Student: The target is a histidine kinase from a Spirochaetota bacterium, possibly just one domain of it: MTIADILKHKNHEIYSITNTSKLCDAVVELNKKGVGALLVKTEDGSIAGILTERDILTKACPKTLYSDDLLVSEVMTPREKLIIGTDKDTVSYVMHVMTDKKIRHLPIYDGEKLVGLISIGDVIKTVMDQSEAEVHMLKEHIKNPYGINFS

The starting minibinder is: GDDDDDDDEDKKEYKKKIKKYLEKLMDLFDEFDDYEEFDGFDDSFKSMEKQFDKIEAIFENGDLDDDQLEAILELLEKIYLIFQFFFYFFVKP

The predicted pose of the binder on its target:
Amino acid sequence: MTIADILKHKNHEIYSITNTSKLCDAVVELNKKGVGALLVKTEDGSIAGILTERDILTKACPKTLYSDDLLVSEVMTPREKLIIGTDKDTVSYVMHVMTDKKIRHLPIYDGEKLVGLISIGDVIKTVMDQSEAEVHMLKEHIKNPYGINFS
Amino acid sequence: GDDDDDDDEDKKEYKKKIKKYLEKLMDLFDEFDDYEEFDGFDDSFKSMEKQFDKIEAIFENGDLDDDQLEAILELLEKIYLIFQFFFYFFVKP
């Protein structure tokens, strides 16, 4: 099972904000969209990084309770520090990476192209959906252990 | 003995491992039963528990061959790994 399998069932828009936006506007966007992470872009559309709720809690909130001047670029995880995956990575490898690096979101690239942003929830759902299919197949095998076509 | 004797030992070994995973998972689900409202993960926890119950029922009610026992063991190992992954992120800040 690979990340490609997760991406088949996750055809959601990746929400974004610019690196020059105010951090408070990013907080509003996270809440409005009901997501835990935003893709951060430059004005020309290039990927600048990712801003997560954890970035805000660990980097911004304790230091700057009421700073209206804090920018997304000052709190985000910049592109050069991003831990990334590919659609060919196994789910098992990705689970290990996410646990070891303590990340809840993983950007997925095909070459230079961003093709997805997966969460720990996406991983869990995909593995559990596969497990349910396997349980169903096991039950059908017990009922019809030979699986024979008589035509 | 040789290969023929090993078939019976394989089935016994699968059942032993399955029972061990059933006990581990049952203890984990009991420990977290009081945490029905996990921050955004309630559906994931209930899904894992539902799958465990189905697998347990198959194991308890079936006269299973070696291939079916191996499939049960693999499913339980998968659920155990996913639960540990869920547990890490639910408990860790």

Tutor: Every structure and outcome here is computed rather than measured, with each effect judged by comparing predicted interfaces.

Student: What does E74R+K78R+P93Q do to the binder?

Tutor: Predicted binding is stronger, so this mutant becomes the template. On binder helix 3, Arg78 keeps the lysine's contact with target Val127 and salt bridge to Glu134, and adds a hydrogen bond to Ser131. Binder position 74 has no stable contact either way, and Gln93 only grazes the target. Arginine's extra hydrogen-bond donors may explain the gain, but no substitution is tested alone.

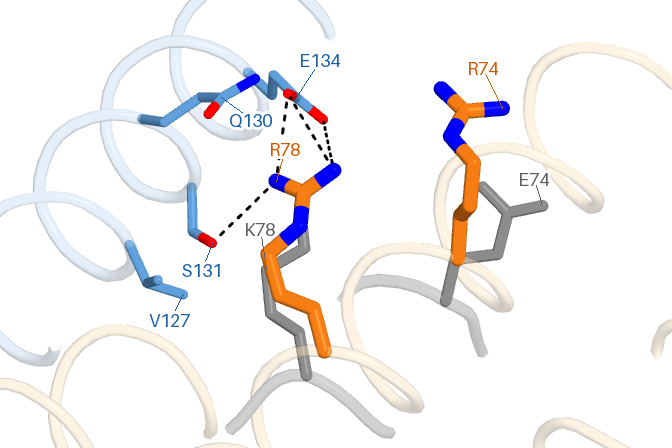
K78R and E74R near target Val127, Ser131 and Glu134, with old side chains gray, new ones orange and target residues blue. Only one of the repeated predictions is pictured each time, with dashes for its possible hydrogen bonds; a bond that most other predictions lack is treated as absent in the text.

Student: How about M48I+A71T+R78F?

Tutor: Predicted affinity is far lower. Binder Ile48 still meets target Met128, and Thr71 settles against target Leu138. Phe78 stays on target Val127 but cannot make arginine's polar bonds to Ser131 and Glu134. That loss is a plausible cause, even though binder Arg74 takes up a salt bridge to Glu134.

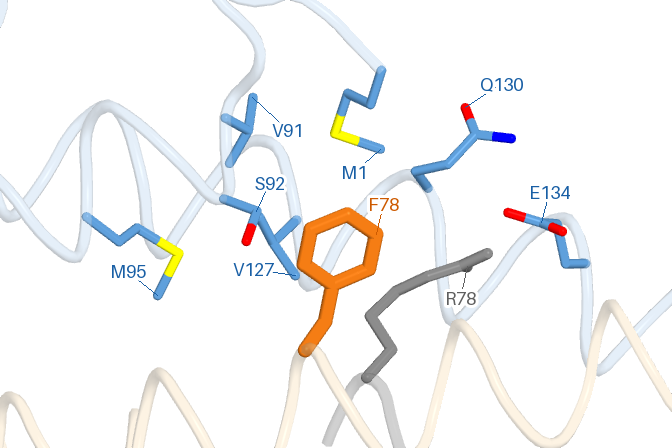
R78F with target Met95, Val127 and Glu134.

Student: And Q51V on its own?

Tutor: It is expected to enhance affinity and joins the template. On binder helix 2, valine gives up glutamine's hydrogen bond to the backbone of target Glu132 but still lies against Met128, Ser131 and Glu132. Binder Lys50 and Lys54 both gain salt bridges to Glu132. A compact nonpolar side chain may suit this patch while leaving the lysines room.

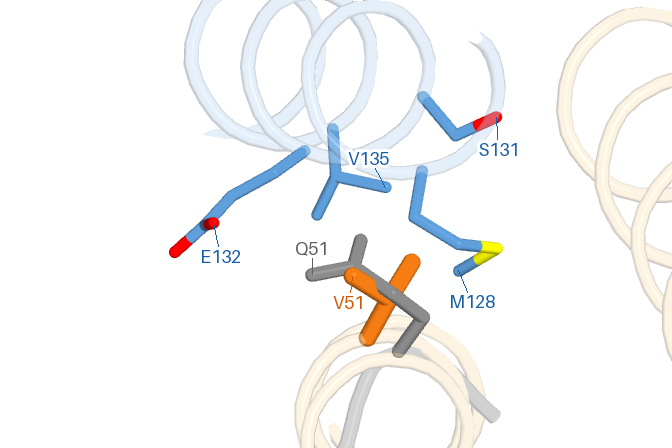
Q51V among target Met128, Ser131, Glu132 and Val135.

Student: What happens with S47H?

Tutor: Predicted binding is essentially unchanged, and the template keeps serine. Ser47, on binder helix 2, hardly reaches target Met128, whereas histidine contacts Met128 and Asp129 and hydrogen-bonds to Glu132. The contacts do not explain why these additions bring no gain.

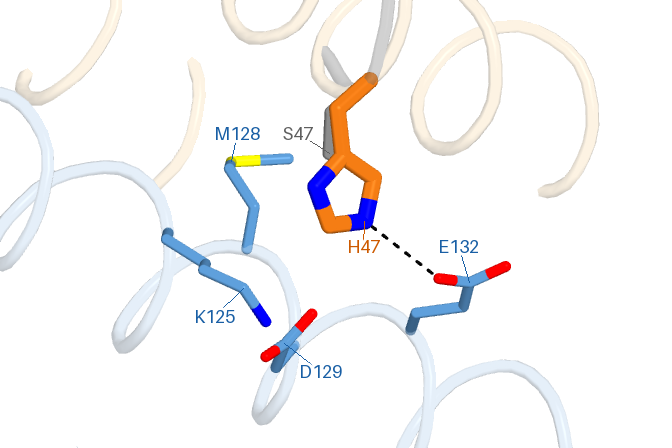
S47H beside target Met128, Asp129 and Glu132.

Student: What of I58V+R78Y+I82V+F85A?

Tutor: The set is predicted to be strongly deleterious. Phe85, on binder helix 3, sits among target Met95, Met98, Ile120, Val123 and Ile124, a hydrophobic patch that alanine scarcely reaches. Binder Tyr78 loses the bonds to target Ser131 and Glu134, and both valines trade some packing partners. Several losses could contribute.

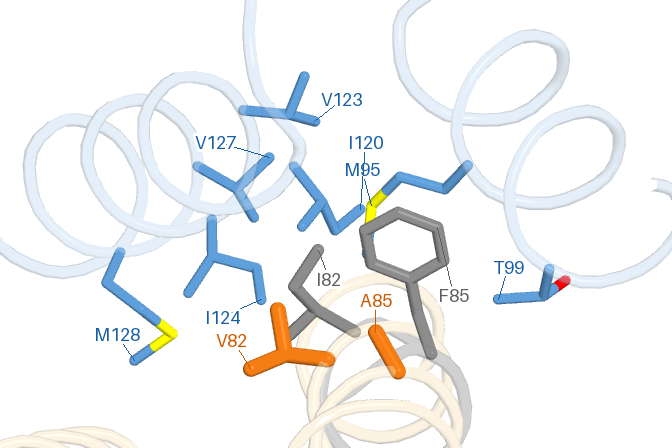
F85A and I82V facing target Met95, Ile120, Ile124 and Val127.

Student: And F85A alone?

Tutor: Predicted binding is again much weaker. Alanine only brushes target Met95 and Thr99. Binder Leu75 also loses target Val135, and binder Tyr88 its hydrogen bond to the backbone of target Thr99. Removing this one ring is enough for a large loss, probably because it leaves the hydrophobic patch unfilled.

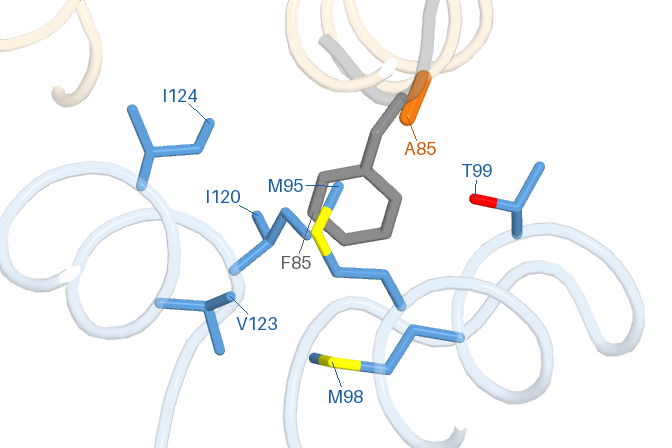
F85A with target Met95, Met98, Ile120, Val123 and Ile124.

Student: How does L75R+R78I+I82V+F89V fare?

Tutor: It is expected to reduce affinity sharply. All four lie on binder helix 3. Arg75 gains a salt bridge to target Glu134 but gives up leucine's packing on Ser131 and Val135. Ile78 makes no polar bonds, and Val82 exchanges target Met95 for Met128. Val89 retains target Arg104 and Ile120 but loses Met98, Thr99 and Ile103. The fit seems to loosen along the whole helix.

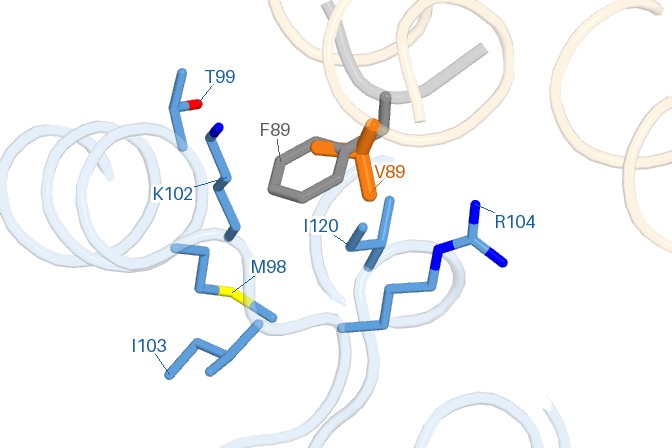
F89V near target Met98, Thr99, Ile103, Arg104 and Ile120.

Student: What about M48E+L81F+F86Y?

Tutor: Predicted binding is greatly reduced, although binder Glu48 still touches target Met128, Tyr86 keeps target Ile124, and Phe81 packs against target Met95. The binder does lose Lys50's salt bridge and Tyr88's hydrogen bond. Placing a charge and a hydroxyl against nonpolar side chains may be costly, since both prefer water, but the cause is not isolated.

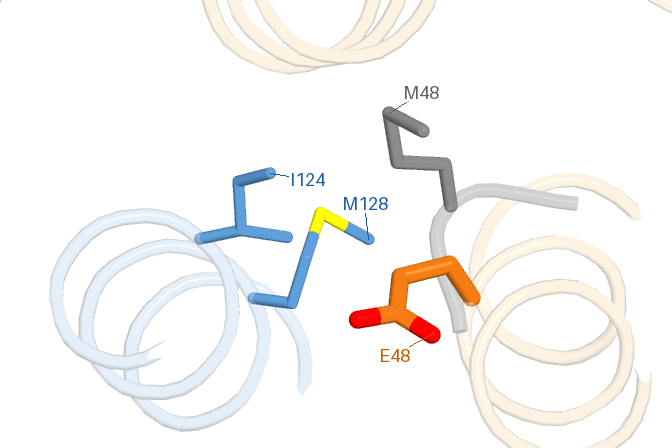
M48E next to target Ile124 and Met128.

Student: What does I55T+I72P+Y88A give?

Tutor: Predicted affinity is lower. Binder Thr55 nearly lets go of target Val135, and Ala88 loses tyrosine's hydrogen bond and most of its contact with target Thr99. Pro72 still meets target Leu138, though proline may strain binder helix 3. Thinner packing is a reasonable explanation.

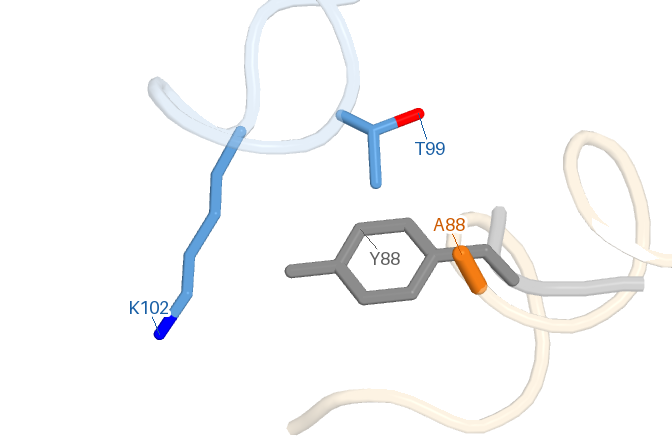
Y88A beside target Thr99 and Lys102.

Student: And F41H+S47D+L64V+F89Y?

Tutor: Predicted binding is weaker. In the binder, His41 loses target Ile120, Val64 in the loop only skims target Ile142, and Asp47 stays marginal. Tyr89 hydrogen-bonds to the target backbone at Met98, Thr99 and Ile103, but loses packing on Met98 and Ile103 and the backbone bond with Arg104. The new bonds apparently do not offset the combined losses.

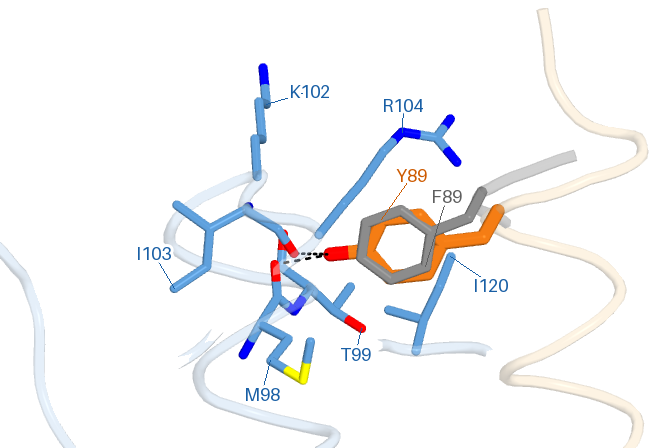
F89Y among target Met98, Thr99, Ile103 and Arg104.

Student: What follows from I82E+F85I+F89L+K92R?

Tutor: Predicted affinity is far lower, and the binder cannot be placed reliably, so its new contacts are unknown. In the template, Ile82 lies on target Met95, Ile124 and Val127, while Lys92 has no lasting partner. Adding a charge at binder position 82 while removing the rings at 85 and 89 probably disrupts the hydrophobic center of the interface.

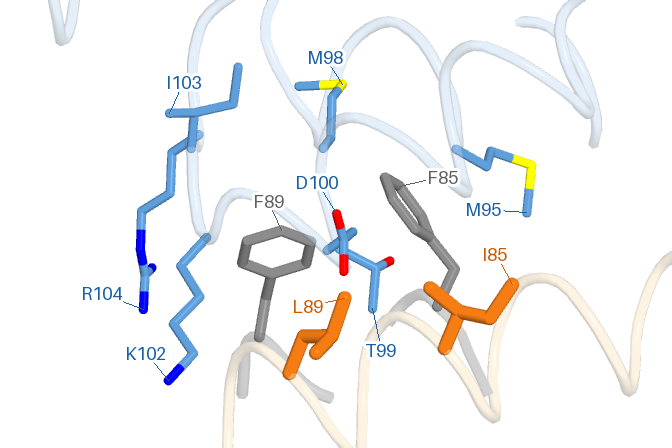
F89L and F85I, laid onto the template's pose, near target Met95, Met98, Thr99 and Arg104.

Student: How about L22I+D65P+Q68Y+R78Q?

Tutor: This mutant is predicted to be highly deleterious, also with no trustworthy binding arrangement. In the template, Leu22 and Asp65 make no stable target contact, Gln68 rests on target Leu138 and Ile142, and Arg78 pairs with target Glu134. Neutral glutamine cannot keep that salt bridge, but effects on the binder's fold are possible too.

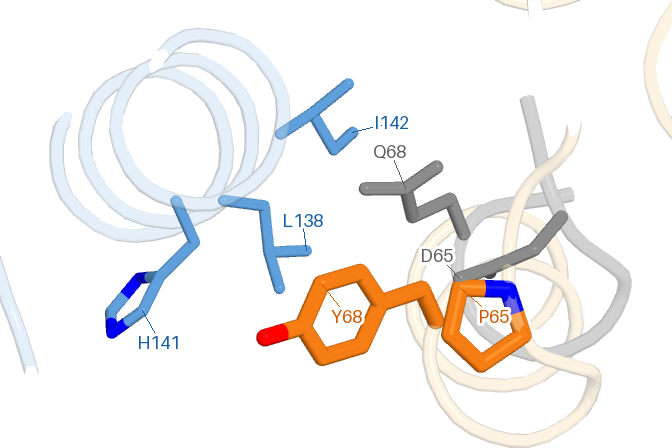
Q68Y and D65P with target Leu138, His141 and Ile142.

Student: What does I58Y+A71V+L75Y+Y88N do?

Tutor: Predicted binding is much weaker, and the binder shifts on the target. Tyr58 moves from target Leu138 and Lys139 to Ile142, while Val71 picks up target Leu138. Tyr75 loses target Glu134, and Asn88 touches target Thr99 without the hydrogen bond. The two new tyrosines may be too bulky for the original fit, which could be why binder Val51 leaves target Met128 and Ser131.

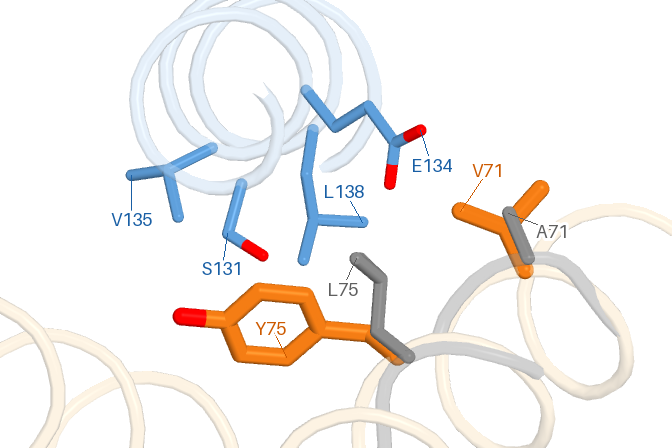
L75Y and A71V facing target Ser131, Glu134, Val135 and Leu138.

Student: And K54R+R78K+I82K+K92R?

Tutor: It is expected to reduce affinity greatly, and the binder again moves. Arg54 loses the salt bridge to target Glu132 and lies near the like charge of Lys139. Lys78 keeps only its bridge to target Glu134, Lys82 retains only target Val127, and Arg92 has no steady partner. Repulsion and a charge on the hydrophobic patch are both plausible causes.

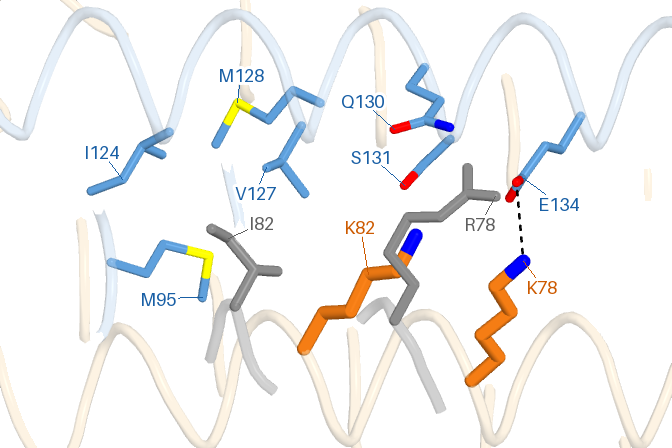
I82K and R78K near target Met95, Ile124, Val127 and Glu134.

Student: What about S47H+M48I+L81A+Y88F?

Tutor: Predicted binding is improved, and all four enter the template. Binder Phe88 gives up tyrosine's hydrogen bond but contacts target Lys102 as well as Thr99. His47 again reaches target Met128, Asp129 and Glu132, Ile48 keeps target Met128, and Ala81, like leucine, only grazes target Met95. S47H alone is predicted to be neutral, so the gain presumably needs at least one of the others.

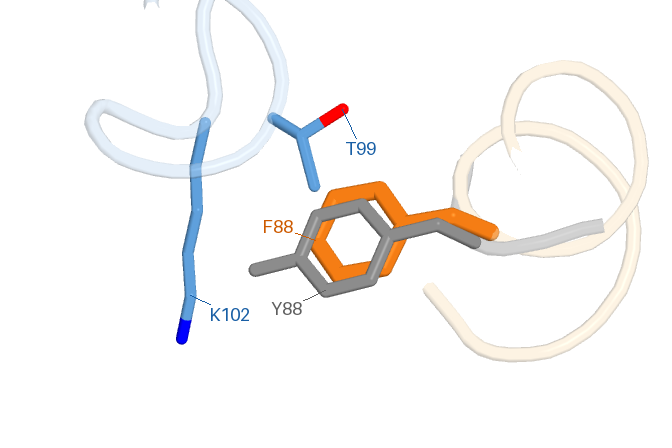
Y88F beside target Thr99 and Lys102.

Student: How does L64K+L75Y+F88N+F89Y fare?

Tutor: Predicted affinity is much lower, with the binder's placement too uncertain to read contacts. In the template, Leu64 covers target Ile142, Leu75 lies on target Ser131, Glu134 and Val135, and both phenylalanines meet target Thr99 and Lys102. Making all four more polar probably undermines that packing.

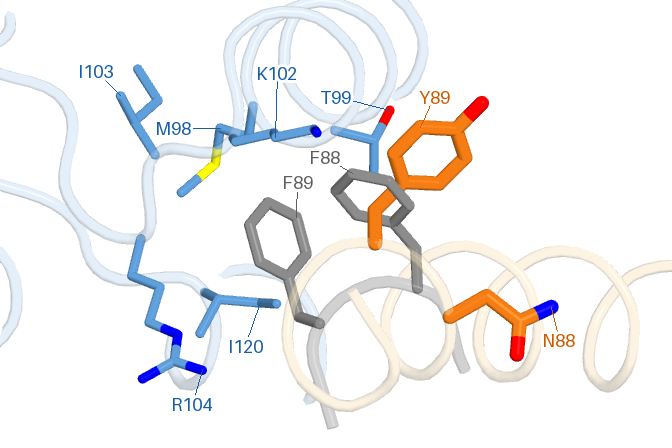
F89Y and F88N with target Thr99, Lys102, Ile103 and Arg104.

Student: Which design is best overall?

Tutor: The template carrying S47H+M48I+Q51V+E74R+K78R+L81A+Y88F+P93Q, whose predicted binding is far stronger than the starting design's and whose interface is confidently modelled. Its sequence is: GDDDDDDDEDKKEYKKKIKKYLEKLMDLFDEFDDYEEFDGFDDSFKHIEKVFDKIEAIFENGDLDDDQLEAILRLLERIYAIFQFFFFFFVKQ

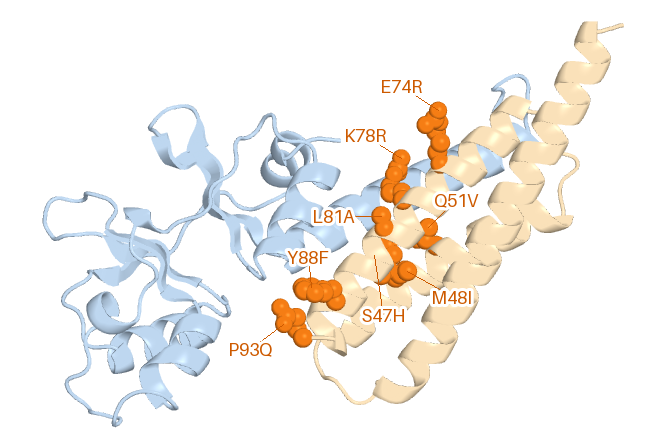
The whole final complex, with the target pale blue, the binder pale orange and side chains that differ from the start as orange spheres.

Student: So what does this target want from a binder?

Tutor: The predictions favor a hydrophobic face on binder helix 3, with Ile82, Phe85, Phe86, Phe88 and Phe89 covering the target surface around Met95, Met98, Thr99, Ile120 and Ile124. The evidence is clearest for a large side chain at 85. They also favor arginine at binder position 78, reaching both target Ser131 and Glu134. On binder helix 2, they favor a nonpolar residue at 48 and compact Val51 against target Met128, with Lys50 and Lys54 paired to target Glu132. Aliphatic side chains at binder positions 55, 58, 64, 72 and 75 cover the target helix from Val135 to Ile142.

The predictions disfavor cutting binder Phe85 down to alanine. Less certainly, since these substitutions come in groups, they disfavor charges at binder positions 48 and 82, tyrosines at 58 and 75, and replacing Arg78 or Phe89.